User: The target is exodeoxyribonuclease 7 small subunit, from the Bacteroidota/Chlorobiota group.

Target sequence: MAKRRSSKKGTFEESYTKLEEIVQNLENESESISISDLIENYKEGLMLLKICRTKLKEAELQITKIKNDDE

Starting binder: SKKLSKEEIEELIEEAEIFLQIAGLLVKVQKILIKIAKNMLKQIKEDDEEDDDDEEVEEILEEILEELEANMKELKKSIKKAKEKLKELKKRR

Structure prediction before any mutation:
């Protein structure tokens, strides 16, 4: 597996920045948003939701796996 | 062994707190999208309309709304679980 996956923490901050952009756009144009824009924001929200759930699951695994003595 | 070091516990606490902040923003996004979808749906239903496309739009909005509400429920459950785990970590400091 190549180690060119650098920006792991960058992906997290990208998600946070993207969420802030989505919130700002929705708050500023909530009454004028088109259905196409709604669908796009919904799809981006789903992607960010998956990232958030994956990170939470990884943290939970670390706690639960006091690592049953396996490395 | 079966124990985490104090420094590992502190790192998990910090990560959990950051994730809870992001999850809170995501809850806000989902709430706004739900509100917008409901508002669009209400307007379509109250306008006795001649547009044939309104029926397709209504169906799409209802599907999106259903998924948003389901995702909101699961996200809130995950947040509650993470808050409970965070409490346990703080007790072990």

Expert: None of these binders has been made or tested, so every structure and binding effect here is a prediction.

User: Is A23→L + L61→Q in the starting binder an upgrade?

Expert: No, a large predicted downgrade. Binder L61, on helix 2, originally rests against target I35, while A23, on helix 1, has no stable contact. The mutant cannot be placed reliably on the target. Losing a hydrophobic contact may hurt, but either change could be responsible. The starting binder remains the reference.

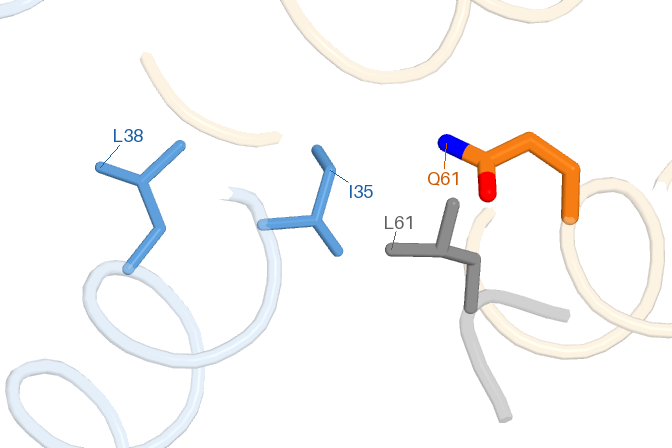
L61→Q near target I35 and L38, with the old side chain gray, the new one orange and target residues blue. Throughout, dashed lines are the polar contacts of just the one model drawn; a bond that most other predictions lack is treated as absent in the text.

User: Categorise I18→E + E67→T: affinity-enhancing, affinity-reducing or affinity-neutral.

Expert: Affinity-enhancing, as modelled. Position 18, on helix 1, gives up its contact with target F12, and position 67, on helix 2, trades target Y42 for a light touch on L46. Those losses don't explain the gain. This mutant becomes the reference.

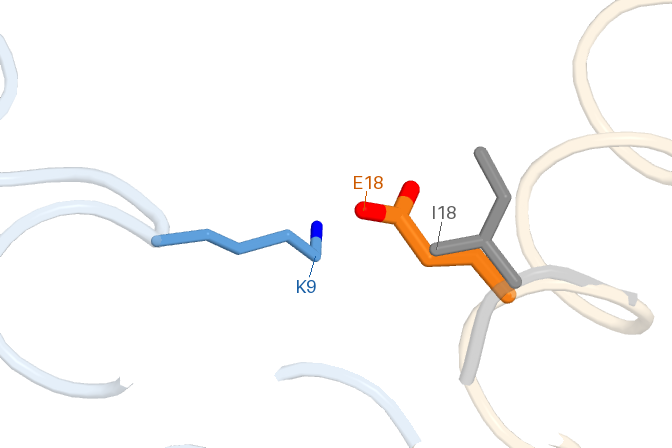
I18→E near target K9, with the old binder overlaid on the new pose.

User: Does L12→S + L26→V weaken binding?

Expert: Yes, it is predicted to. On helix 1, L26 lies against target Y16 and C52, whereas valine meets L56 and the binder shifts. S12 picks up target I66, where leucine had no lasting contact. Valine may be too short to hold the original pose, though its effect isn't isolated. The reference stands.

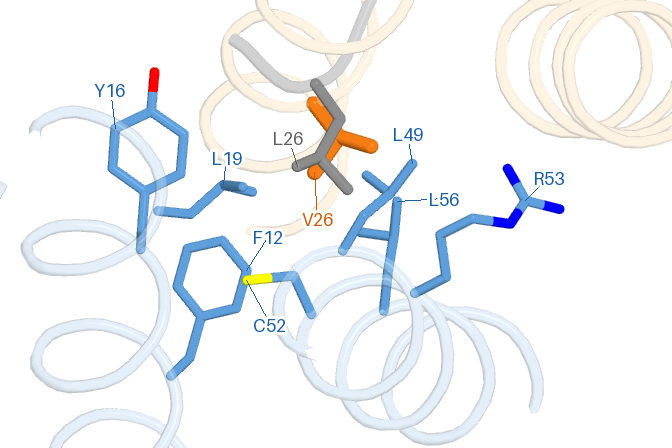
L26→V among target F12, Y16, L19, L49, C52, R53 and L56.

User: Any binding benefit from L61→I + T67→A?

Expert: None. It's a predicted liability. I61 reaches target I35, which L61 no longer holds in the reference, and A67 settles against target Y42 instead of grazing L46. These contacts don't account for the decline, and neither change is kept.

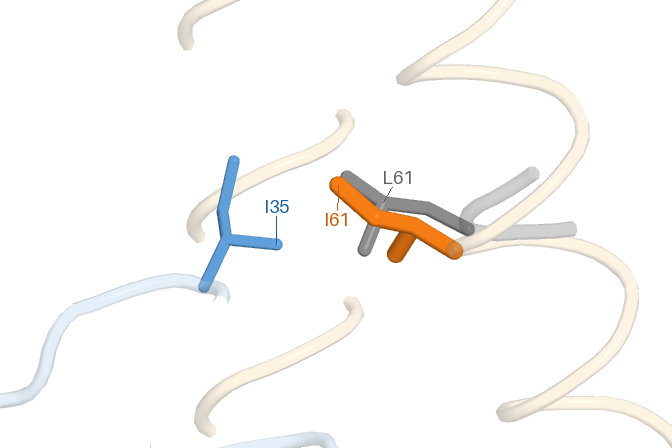
L61→I beside target I35, with the old binder overlaid on the new pose.

User: With S1→E + E18→F, is binding tightened or loosened?

Expert: Loosened, by the look of the model. Position 1, in the binder's terminal loop, has no stable contact either way. F18 restores contact with target F12, yet both hydrophobic residues tried here belong to designs that trail the glutamate version. Filling that spot seems unnecessary, and the reference stays.

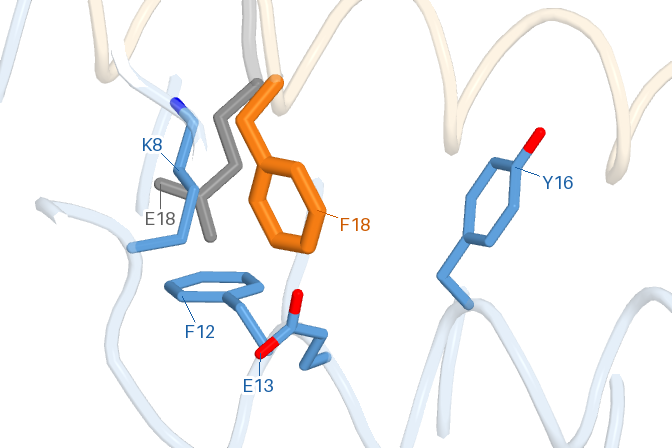
E18→F near target K8, F12, E13 and Y16, with the old binder overlaid on the new pose.

User: Is L26→W + D54→L an upgrade?

Expert: No, a steep downgrade in the prediction, with no dependable pose. Tryptophan may be too bulky for leucine's place against target Y16 and C52. D54 has no steady contact, but replacing it near the start of helix 2 could also matter. Both changes are dropped.

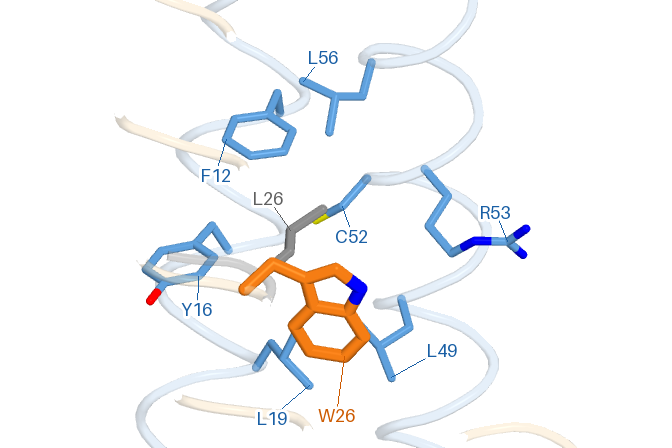
L26→W overlaid on the earlier pose, among target F12, Y16, L19, L49, C52, R53 and L56.

User: How would you categorise A37→Q + E74→W?

Expert: Strongly affinity-reducing, by prediction. In the reference, helix 1's A37 nestles against target Y42 and hydrogen-bonds to it through the backbone, while helix 2's E74 forms a salt bridge with target R53. The mutant has no reliable pose. Glutamine may crowd the tyrosine, and tryptophan cannot supply the charge. The reference holds.

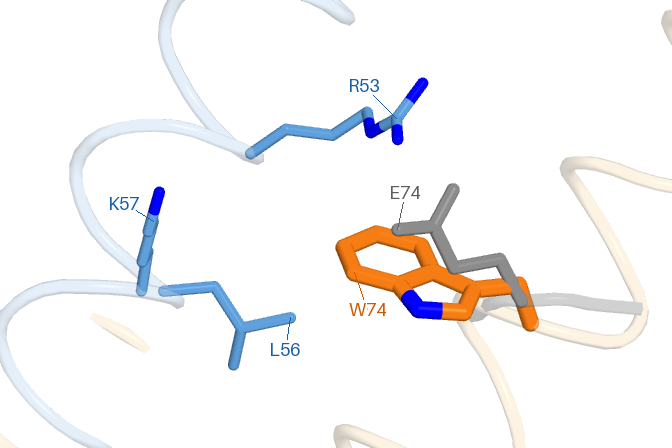
E74→W near target R53, L56 and K57.

User: Does A16→G + L25→F weaken binding?

Expert: Yes, in the model it does. Both sit on helix 1. A16 contacts target I63, which glycine only brushes, and glycine also tends to destabilise helices. F25 keeps leucine's contact with target Y16 and adds E20, an indifferent partner for an aromatic ring. Neither is kept.

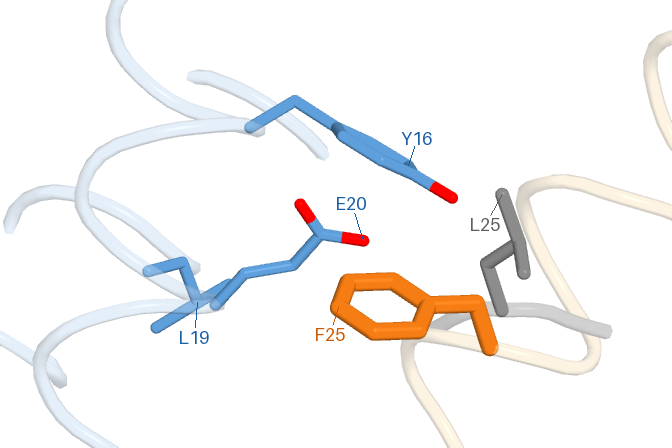
L25→F beside target Y16, L19 and E20.

User: Any binding benefit from Q21→I + K81→R?

Expert: Yes, a predicted benefit. On helix 2, K81 only skims target E60, while the longer arginine forms a salt bridge with it. Position 21, on helix 1, has no stable contact before or after, and binder L26 gains target L56. The bridge is a plausible cause, though not isolated. This is the new reference.

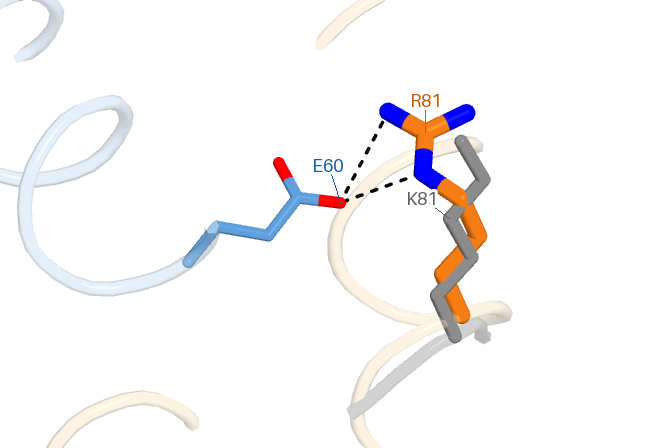
K81→R beside target E60.

User: With K2→N + L26→F, is binding tightened or loosened?

Expert: Much loosened, going by the prediction. K2, in the terminal loop, has a salt bridge to target D70 and a backbone hydrogen bond to E71; asparagine just touches D69. F26 leaves target Y16 and L56 for L19, L48 and L49, keeping C52. The binder shifts, pulling its A16 and F19 off target I63, perhaps to make room for the ring. The reference stays.

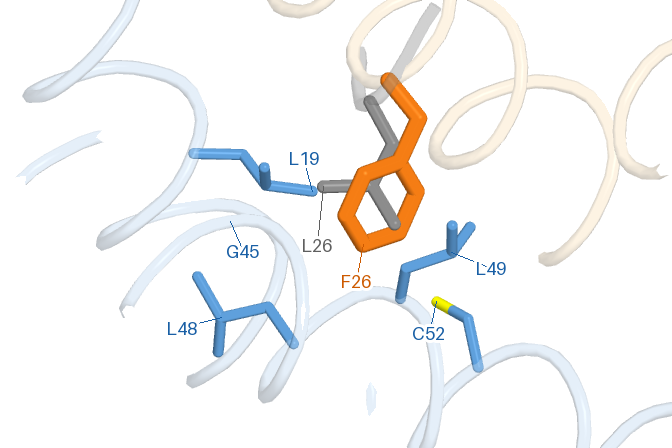
L26→F among target L19, G45, L48, L49 and C52, with the old binder overlaid on the new pose.

User: Is E15→Q + Q30→K an upgrade?

Expert: No, a major predicted downgrade. On helix 1, Q15 sits more firmly on target I63 than glutamate does. K30 keeps glutamine's contact with target L49 but brings a positive charge close to R53, so repulsion is a likely contributor. Binder A37 also loses its hold on target Y42. Neither change carries forward.

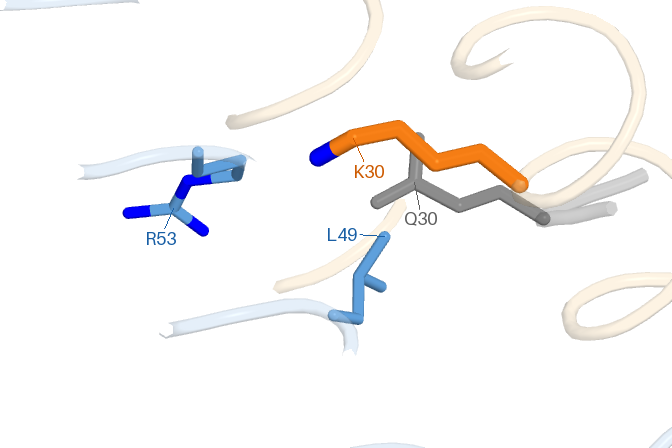
Q30→K near target L49 and R53.

User: Which category fits I36→F + I64→T?

Expert: Affinity-neutral, as computed. On helix 1, F36 keeps target L26 and Y42 and exchanges E27 for L38 and I39. On helix 2, T64 retains target Y42 and L46 and adds a hydrogen bond to Y42. However, binder L33 and A37 lose their backbone hydrogen bonds to that tyrosine, so gains and losses may cancel. The reference is unchanged.

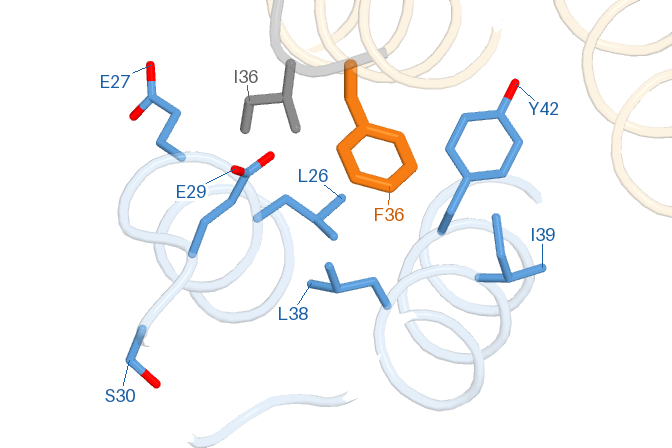
I36→F among target L26, E27, E29, S30, L38, I39 and Y42.

User: Does K2→N + V57→D weaken binding?

Expert: No, it is predicted to strengthen it. On helix 2, D57 keeps valine's contacts with target I35 and I39 and adds a hydrogen bond to S36, whose hydroxyl suits a carboxylate. Binder I36 and I44 gain contacts too. N2 loses lysine's hold on the target's acidic tail, which appears dispensable; that points to F26 in the earlier pairing. This mutant becomes the reference.

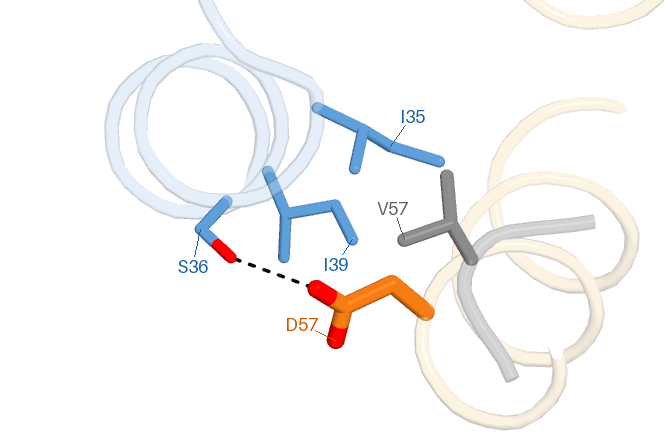
V57→D beside target I35, S36 and I39.

User: Any binding benefit from L26→F + R81→L?

Expert: None; the model makes it a liability. L81 loses the salt bridge to target E60. F26 moves from target Y16, C52 and L56 to Y42, G45, L46 and L49, and the shifted binder again loses its A16 and F19 contacts with target I63. Either change could hurt, and neither is kept.

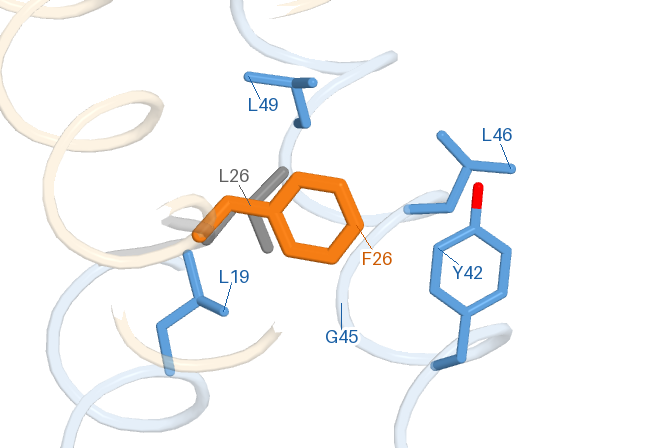
L26→F among target L19, Y42, G45, L46 and L49, with the old binder overlaid on the new pose.

User: With I64→F + K90→R, is binding tightened or loosened?

Expert: Loosened, it appears from the model. I64 rests on target Y42 and L46, while phenylalanine keeps Y42 but turns to L38 and I39. The pose shifts, and binder A16 and F19 leave target I63. Position 90, late in helix 2, has no stable contact either way, making the ring the likelier cause. The reference stands.

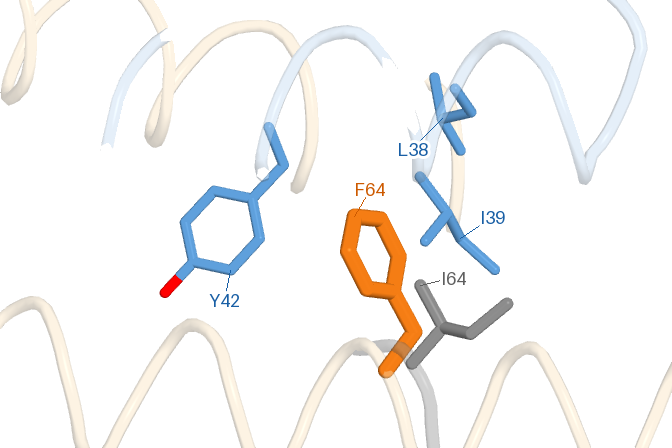
I64→F near target L38, I39 and Y42, with the old binder overlaid on the new pose.

User: Is I32→L + I64→F an upgrade?

Expert: No, a predicted downgrade. On helix 1, L32 keeps target V23 and E27 and adds L26. F64 again trades target L46 for L38 and I39, and the binder shifts with the same losses at I63. The repeat with a different partner suggests the ring displaces the binder. Both changes are dropped.

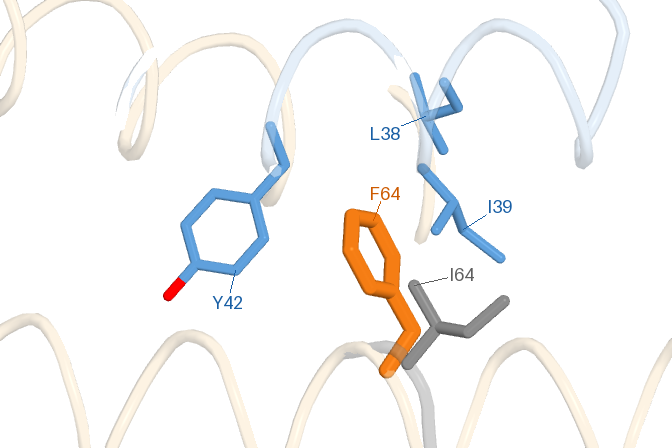
I64→F beside target L38, I39 and Y42, with the old binder overlaid on the new pose.

User: Categorise L25→V + R81→L.

Expert: Affinity-reducing, according to the prediction. V25 still meets target Y16 and adds E20, but binder L26 and V29 lose Y16. L81 only grazes target E60 and T64, with no salt bridge. Both sites may contribute, and the reference stays.

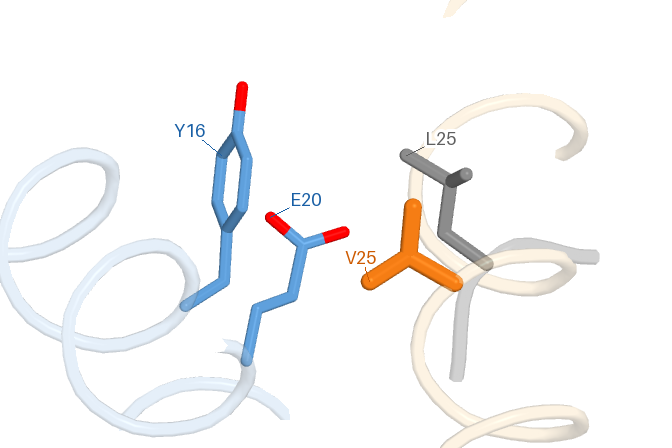
L25→V beside target Y16 and E20.

User: Which design is best overall, and what does this target want?

Expert: The best carries I18→E + E67→T, Q21→I + K81→R and K2→N + V57→D. It is predicted to bind far better than the start, with a confidently modelled interface.

Final binder: SNKLSKEEIEELIEEAEEFLIIAGLLVKVQKILIKIAKNMLKQIKEDDEEDDDDEEDEEILEEILETLEANMKELKKSIKRAKEKLKELKKRR

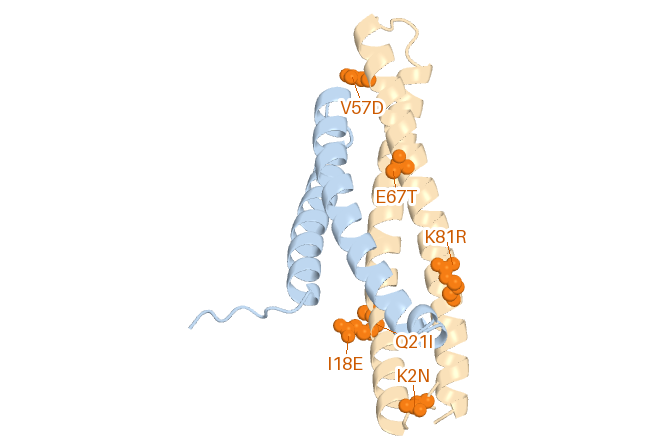
The final complex, with the target pale blue, the binder pale orange and side chains that differ from the start as orange spheres.

The changes came in pairs, so single-position preferences are inferences. The predictions favor a hydrophobic face along binder helix 1: A16 and F19 on target I63, I22 on F12 and L56, L25 and V29 on Y16, and leucine at 26 against Y16, C52 and L56. Binder L33, I36 and a small A37 surround target Y42, joined by I64 and L68 from helix 2, while M40, I44 and L61 cover target I35.

Around that core, they favor matched polar partners: binder D57 for target S36, N71 for R53, and S78 and R81 for E60. Position 18 can stay polar.

They disfavor valine or aromatics at binder position 26, phenylalanine at 64, a positive charge at 30 near target R53, and leucine at 81. Added contacts seem to count for little when they move the binder off target I63 or Y42.